# Side-chain substitutions in a minibinder against a bacterial DNA-binding protein

The target is a bacterial DNA-binding protein, or possibly one domain of it: MNTEQIIQSWHEPALHTLGSLLSVRKANLRKINRDENNAMVLQQEFIESLMNYHRISLWQASEIAASLVRAGRVARYGRFLQIKEGVA

The starting design is a minibinder of 91 residues: DNNKNPVLVILDLTKVKEGEETDQKIPFGDSTFDVAQRFEDGKRYVSIIEIFPDGTALLVAKAKFDSEGNLLEEENLSPDIDFTIILEPLN

A model of the two together, with the target as the first chain:
């Protein structure tokens, strides 16, 4: 399995991690009656969570995040990320 | 339409070259707004993110332009602010 195949194998576990981070932000938005579907998470926070949860290097976590954006699974706006809905 | 505050956001497209990105934080009320411009693959993207005192971040507007600053797509996601985003060469 080449390097790109290895990185792509992380997409689903990484999306689960990002979803958990977003869940905290969504709960905060619900408390103030704002649209939780537009919640975002700082990219650095996501990368650090991947490193900590999966015991992988900064370079691996950064490449996973970049790969998710390139694949259209994650949208990046400035320094913030959100999960893009719905694609098979 | 009478229930939203109009806000005009004018950005200088000459500040961001192909492959670059910039952002700036603008305090307003109890929030800070992160206004970012990105130029990638011949398209310019602008996003506005509201950042609350507790650090929660929320996308409130986005827009896509061609390389010359002509609007292609926009979304206003704020219930209280009617954003208008303009890119133009300001020198």
């Amino acid at each position: 399995m080449n390097t790109e195949q290895i990185i792509q194998s992380w997409h689903e576990p990484a999306l689960h991690t990002l979803g958990s981070l977003l869940s905290v932000r969504k709960a905060n938005l619900r408390k103030i009656n704002r649209d939780e579907n537009n919640a975002m998470v700082l990219q650095q926070e996501f990368i650090e969570s991947l490193m900590n949860y999966h015991r992988i290097s900064l370079w691996q976590a950064s490449e996973i995040a970049a790969s998710l954006v390139r694949a259209g699974r994650v949208a990046r706006y400035g320094r913030f990320l959100q999960i893009k809905e719905g694609v098979a | 339409d009478n229930n939203k505050n109009p806000v005009l956001v004018i950005l200088d497209l000459t500040k961001v070259k192909e492959g670059e990105e910039t952002d700036q934080k603008i305090p307003f009320g109890d929030s800070t707004f992160d206004v970012a411009q990105r130029f990638e693959d011949g398209k310019r993207y602008v996003s506005i993110i509201e950042i609350f005192p507790d650090g929660t971040a929320l996308l409130v507007a986005k827009a896509k332009f061609d390389s010359e600053g002509n609007l292609l797509e926009e979304e206003n996601l704020s219930p209280d602010i009617d954003f208008t985003i303009i890119l133009e060469p300001l020198n």

The binder's fifth strand forms backbone hydrogen bonds with target Asn38 and Met40. Target Met40, Tyr77 and Phe80 offer a hydrophobic patch, while target Arg25, Arg34, Arg76 and Arg79 give the site its positive charge.

All structures and binding changes here are computed rather than measured. Each candidate is built from, and compared with, the best design so far, called the parent.

1. Binder Glu50, on the fourth strand, forms a salt bridge with target Arg34. Does E50D improve binding? No, the prediction is a regression, and the parent stays. Asp50 has no steady target contact, and binder Leu58 also loses its packing against Arg34. Aspartate keeps the charge but is one carbon shorter, which probably leaves the arginine out of reach.

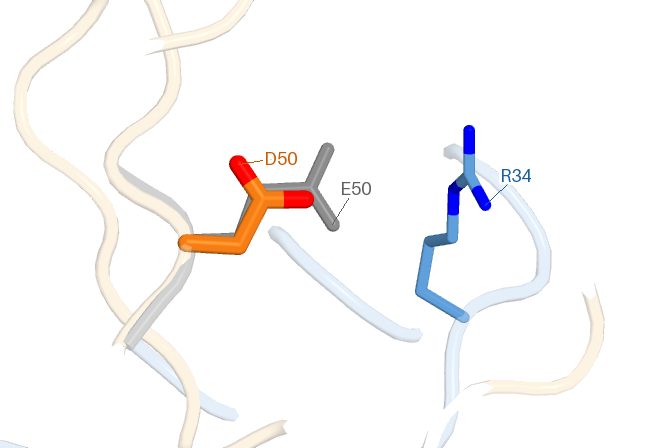
E50D beside target Arg34, with the old side chain in gray, the new one in orange and the target in blue. In every panel, a dashed line is a polar contact in that particular model; the text counts only contacts that most of the models share.

2. Binder Ser47 rests against target Tyr77, while binder Ala57 bonds to the backbone of target Met40 and touches Phe80. Could S47F/A57W weaken the interaction? Yes, it likely weakens it greatly, and both are dropped. Phe47 still meets Tyr77, and Trp57 spreads over target Arg25, Met40, Val41, Leu42 and Phe80. However, binder Ile51 and Lys62 lose their packing on the target's aromatic rings, suggesting that the added bulk disturbs the surrounding fit.

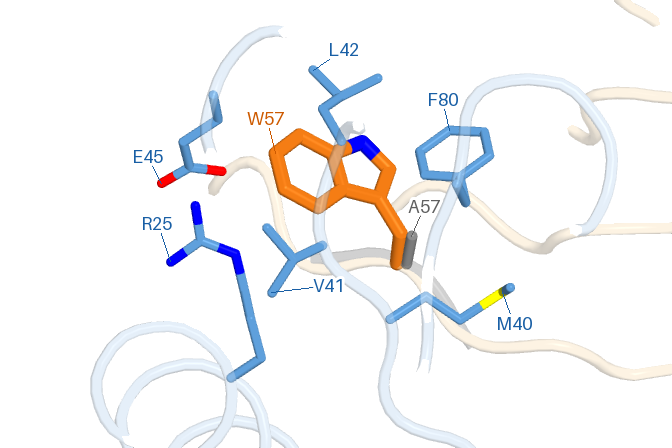
A57W with target Arg25, Met40, Val41, Leu42, Glu45 and Phe80.

3. On the fifth strand, binder Leu59 bonds to the backbone of target Asn38 and lies against Met40 and Tyr77. Is L59F better, worse or the same as the parent? About the same in the model, so leucine stays. Phe59 keeps those contacts and adds packing against Asn38. The position appears to accept either hydrophobic side chain.

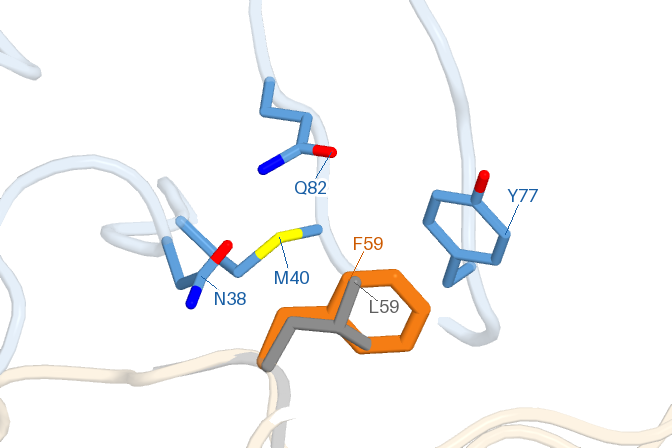
L59F with target Asn38, Met40, Tyr77 and Gln82.

4. On the fourth strand, binder Ile49 touches target Met40, Tyr77 and Phe80, and binder Phe52 touches target Ile32 and Arg34. Is I49V/F52L a stronger or weaker binder than the parent? Stronger, by prediction, and it becomes the parent. Val49 retains only Phe80, Leu52 just grazes the target, and binder Asp23 gains packing against target Arg79. Smaller side chains may let the sheet settle more comfortably, though neither substitution can be credited alone.

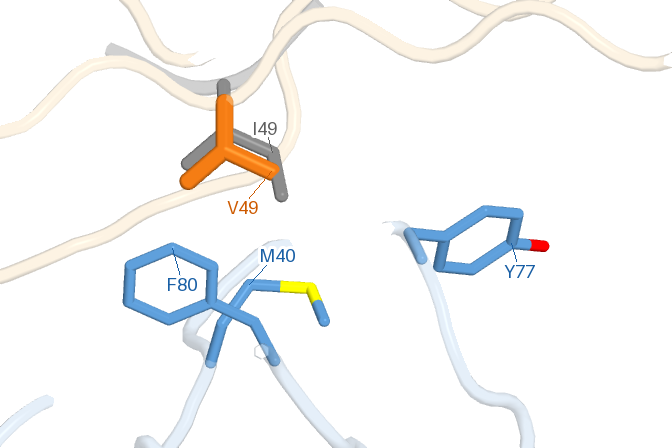
I49V with target Met40, Tyr77 and Phe80.

5. Binder Leu11, on the first strand, has no lasting target contact, whereas binder Leu58 sits against target Leu29, Arg34 and Asn38. Would you expect L11I/L58I to loosen the hold? No, the computed hold is essentially unchanged, and the parent stays. Ile11 remains out of contact and Ile58 keeps the same partners, as might be expected when size and hydrophobicity are conserved.

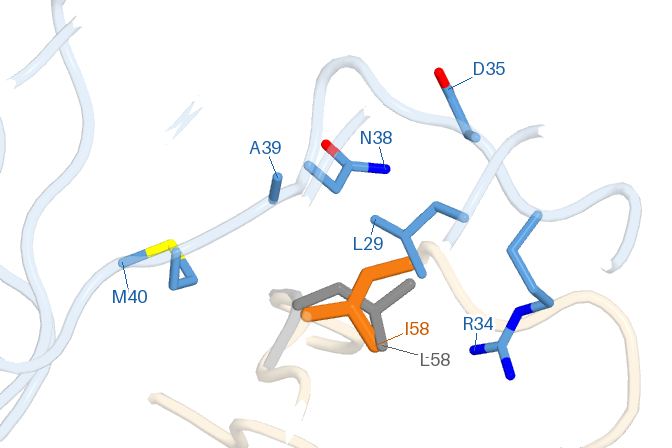
L58I with target Leu29, Arg34, Asp35, Asn38, Ala39 and Met40.

6. Binder Ala36, on the third strand, brushes target Gly78, and binder Ala57 meets target Met40 and Phe80. Does A36V/A57Q hurt binding? Yes, predicted binding suffers badly, and the pair is discarded. Val36 presses against Gly78 and Gln57 keeps alanine's contacts, but binder Lys62 loses its hydrogen bond to target Tyr77. Binder Asp23 and Leu59 also lose packing against target Arg79 and Met40, respectively. One or both larger side chains may shift how the sheet sits.

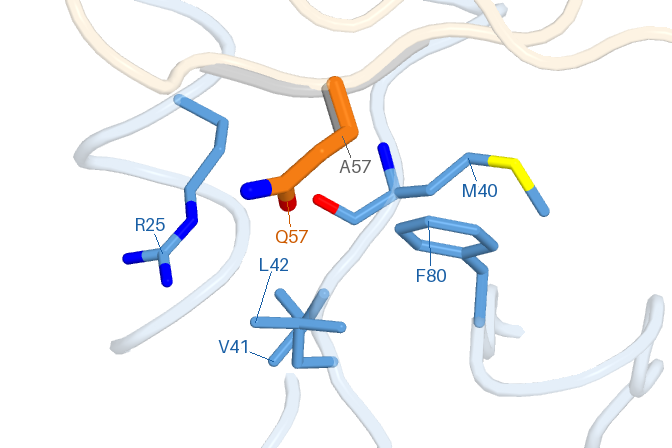
A57Q with target Arg25, Met40, Val41, Leu42 and Phe80.

7. Binder Glu21, on the second strand, makes a salt bridge with target Arg76. Is E21P an improvement? No, it is a modelled regression, so glutamate stays. Pro21 makes no stable target contact, and binder Leu77 comes away from target Asn38. The lost charge pair is the likely cost, and proline, lacking a backbone amide hydrogen, is also generally ill suited to strands.

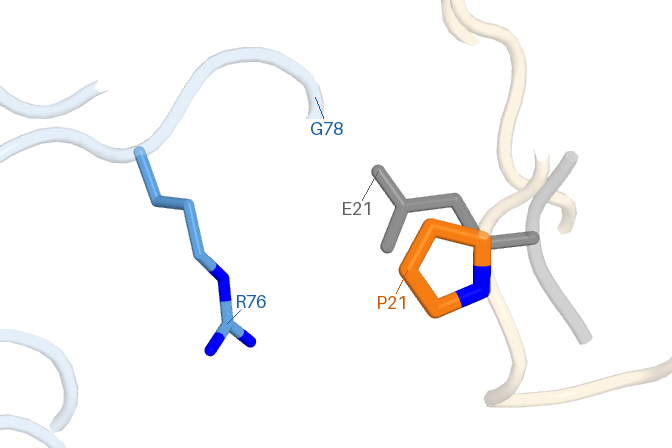
E21P with target Arg76 and Gly78.

8. Binder Glu50 still pairs with target Arg34 in this parent. Could E50Y weaken the interaction? Yes, it is predicted to, and it is not kept. Tyr50 only skims the arginine, and binder Thr56 loses contact with target Arg25. Binder Asp80 picks up a salt bridge with Arg34, apparently without making up the loss. Together with E50D, this suggests that position 50 needs both negative charge and reach.

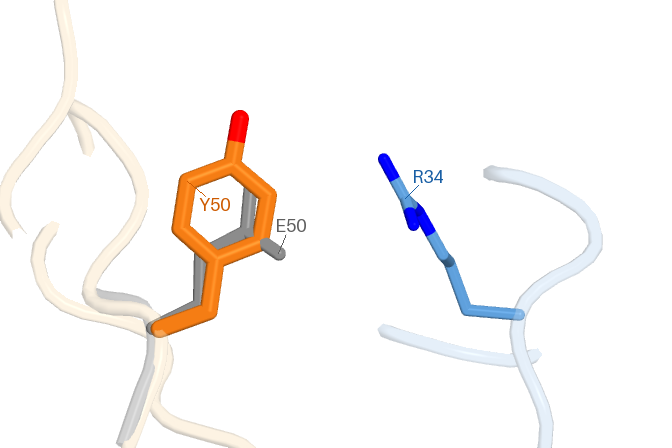
E50Y with target Arg34.

9. Binder Val49 rests on target Phe80. Is V49F better, worse or the same for binding? Worse, the model says, and valine stays. Phe49 reaches target Met40, Tyr77 and Phe80, but Tyr77 loses its packing with binder Ser47 and its hydrogen bond with binder Lys62. The ring seems to cover more of the patch at the expense of its neighbors.

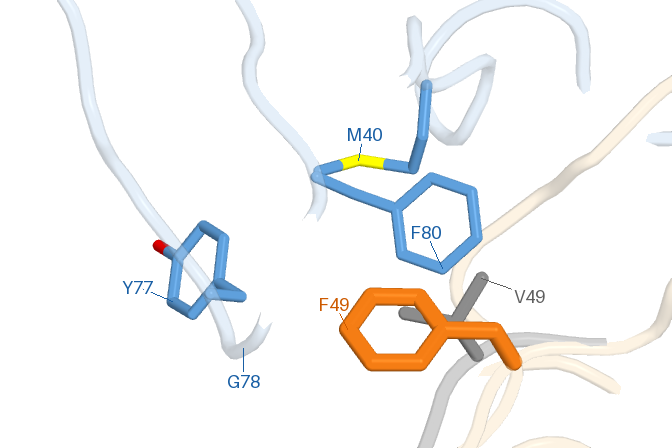
V49F with target Met40, Tyr77, Gly78 and Phe80.

10. On the second strand, binder Asp23 lies against target Arg79 and forms a salt bridge with it. Does D23I make a stronger or weaker binder? A stronger one, as computed, and it is the new parent. Ile23 gives up the salt bridge and packs against target Gly78 and Arg79. An exposed charge pair can be worth little in water, so covering the glycine and the arginine's hydrocarbon stem may pay better here.

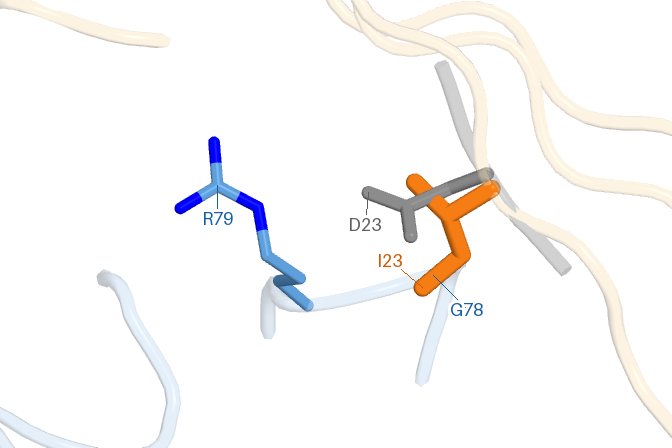
D23I with target Gly78 and Arg79.

11. Binder Ala57 holds the backbone of target Met40 and touches Phe80. Would you expect A57E to loosen the binder's grip? No, the predicted grip is about the same, and alanine stays. Glu57 keeps those contacts, packs against Met40 and forms a salt bridge with target Arg25. It also approaches target Glu45, so attraction and repulsion may roughly cancel.

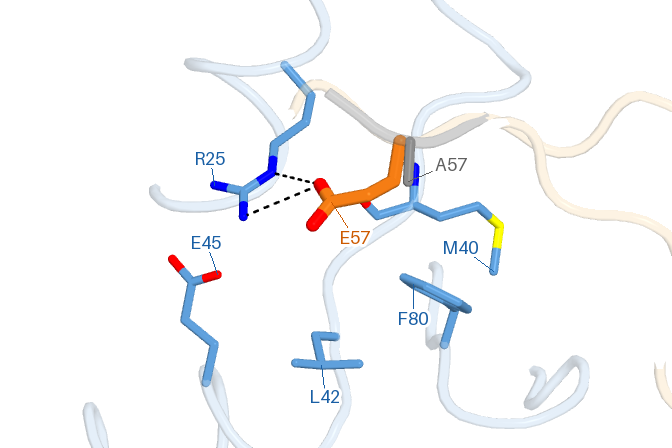
A57E with target Arg25, Met40, Leu42, Glu45 and Phe80.

12. In this parent, binder Asp34 on the third strand forms a salt bridge with target Arg79 and touches Phe80, while binder Ala57 meets target Met40 and Phe80. Does D34W/A57L hurt binding? Yes, severely in the model, and neither is kept. Trp34 lies against Arg79 and Phe80 without the charge pair, and Leu57 reaches target Val41. Binder Ile23 and Ile51 lose target Gly78 and Phe80, respectively. Crowding, the missing salt bridge or both could be responsible.

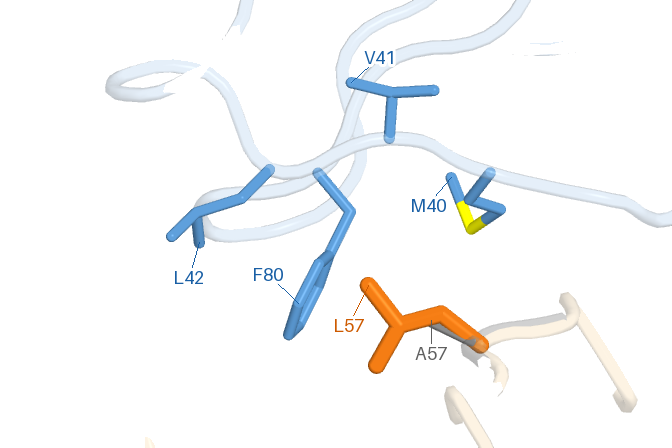
A57L with target Met40, Val41, Leu42 and Phe80.

13. Binder Ala57 offers target Phe80 just a methyl group, alongside its backbone bond to target Met40. Does A57W on its own improve binding? No, it is an expected regression, and the parent stands. Trp57 again contacts target Arg25, Met40, Val41, Leu42 and Phe80, while binder Thr56 loses Arg25. Tryptophan is thus unfavorable even without S47F, perhaps because its rigid rings fit poorly where the two backbones meet.

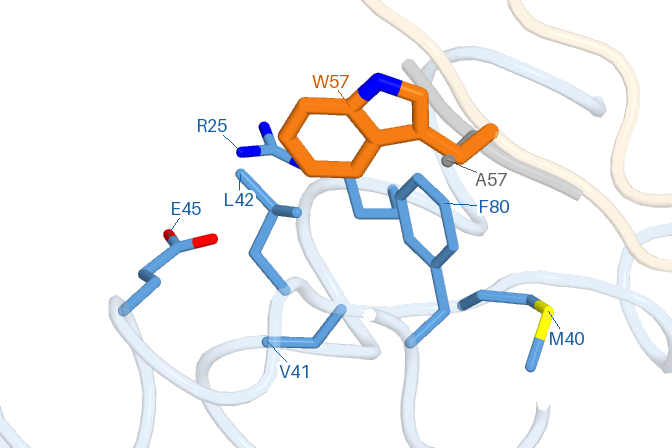
A57W with target Arg25, Met40, Val41, Leu42, Glu45 and Phe80.

14. Binder Glu21 pairs its charge with target Arg76. Could E21L weaken the interaction? Yes, the model expects it to, so it is dropped. Leu21 settles against target Gly78, which binder Ile23 no longer touches. Leucine is comfortable in a strand, so the missing salt bridge is the simplest explanation for both this result and that of E21P.

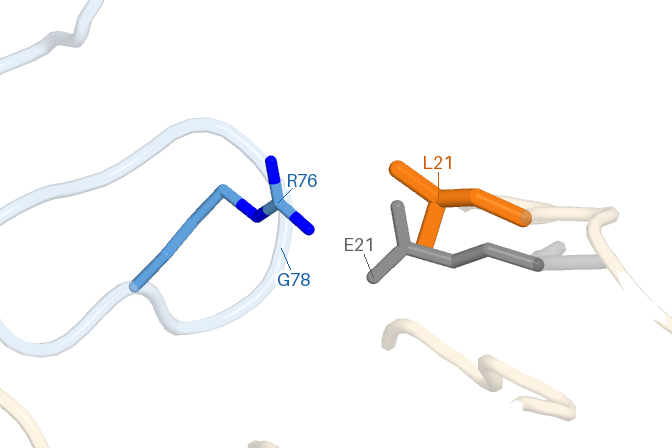
E21L with target Arg76 and Gly78.

15. Binder Lys64 lies on the fifth strand without any steady target contact. Is K64T better, worse or the same? The same, by prediction, and lysine stays. Thr64 does not engage the target either, which probably explains why the substitution matters so little.

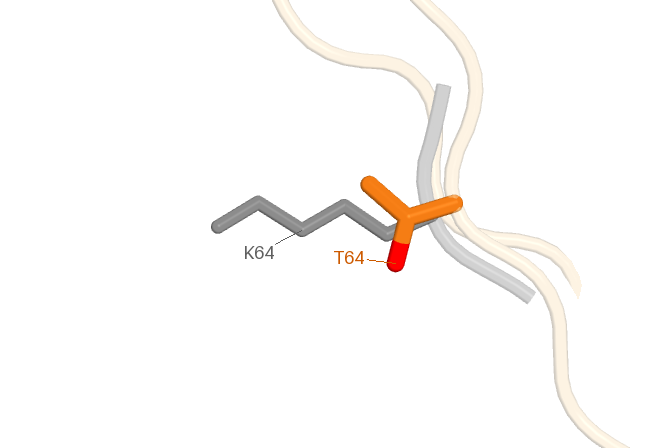
K64T, with no target residue near enough to be drawn.

16. Binder Asn5, on the first strand, has no persistent contact with the target. Is N5E stronger or weaker than the parent? Stronger in the model, and it becomes the parent. Glu5 also stays out of contact, so the contacts do not explain the gain. Long-range attraction to the arginine-rich site is only a guess, since removing a positive charge with K64T makes no clear difference.

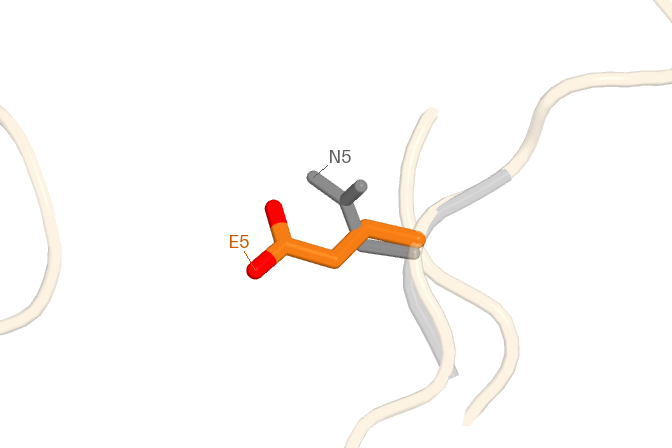
N5E, with no target residue close enough to appear.

17. Binder Glu21 forms its salt bridge with target Arg76, and binder Val49 now touches target Met40 and Phe80. Would you expect E21I/V49I to loosen the hold? Yes, the computed hold loosens greatly, and the parent stays. Ile21 only brushes target Arg76 and Gly78, while Ile49 adds contact with target Tyr77. The result fits the other losses of this salt bridge, although the extra bulk at position 49 may contribute.

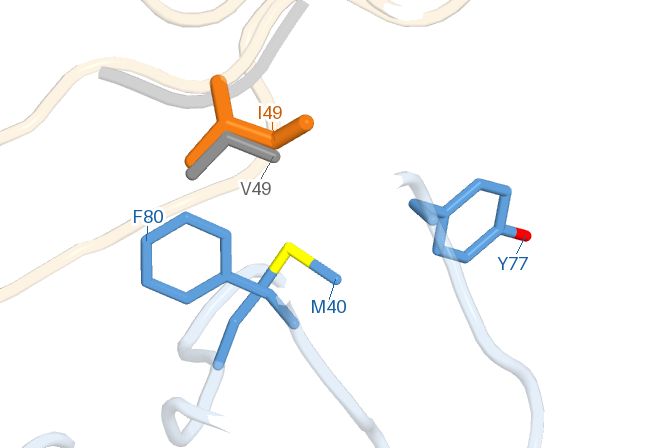
V49I with target Met40, Tyr77 and Phe80.

18. Binder Asp54, in a loop, lightly touches target Asn28. Does D54T hurt binding? No, predicted binding is essentially unchanged, and the substitution is not carried forward. Thr54 has no steady target contact, and binder Val49 loses its packing against target Met40. The aspartate's glancing contact appears to contribute little.

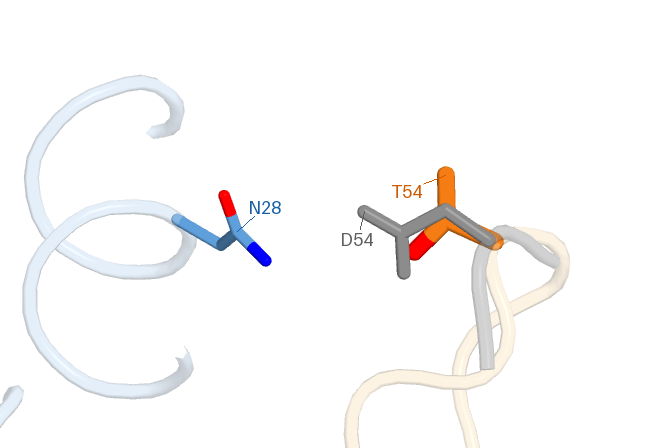
D54T with target Asn28.

The best design overall is candidate 16, which carries N5E/D23I/I49V/F52L. It is predicted to bind far better than the starting design, and its interface is modelled with confidence.

Its sequence is: DNNKEPVLVILDLTKVKEGEETIQKIPFGDSTFDVAQRFEDGKRYVSIVEILPDGTALLVAKAKFDSEGNLLEEENLSPDIDFTIILEPLN

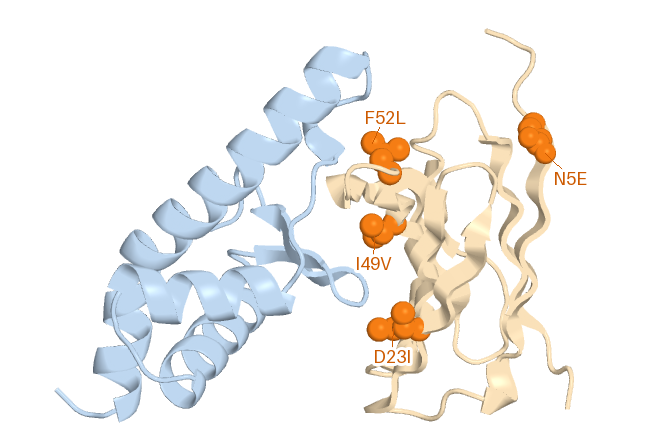
The final complex, with the target in pale blue, the binder in pale orange and the side chains that differ from the start as orange spheres.

The predictions favor a binder whose fifth strand bonds to the backbone of target Met40 and Asn38 through positions 57 and 59. Hydrophobic side chains accompany that pairing, with leucine or isoleucine serving at binder position 58 and leucine or phenylalanine at 59. Alanine is enough at 57. Glutamate is tolerated there, but tryptophan is disfavored, and every double substitution that enlarges this residue fares much worse.

Charge matters position by position. The predictions favor glutamate at binder positions 21 and 50, facing target Arg76 and Arg34, so avoid neutralizing either or shortening the one at 50. At binder position 23, they prefer isoleucine against target Gly78 and Arg79, while binder Asp34 supplies a salt bridge to Arg79. They also favor binder Glu5, for reasons the contacts leave open.

Along the binder's fourth strand, the predictions favor modest hydrophobic side chains, with Val49 and Leu52 supported as a pair. Avoid large rings at 49 and 57, which touch more of the target but cost neighboring contacts and lower the predicted binding.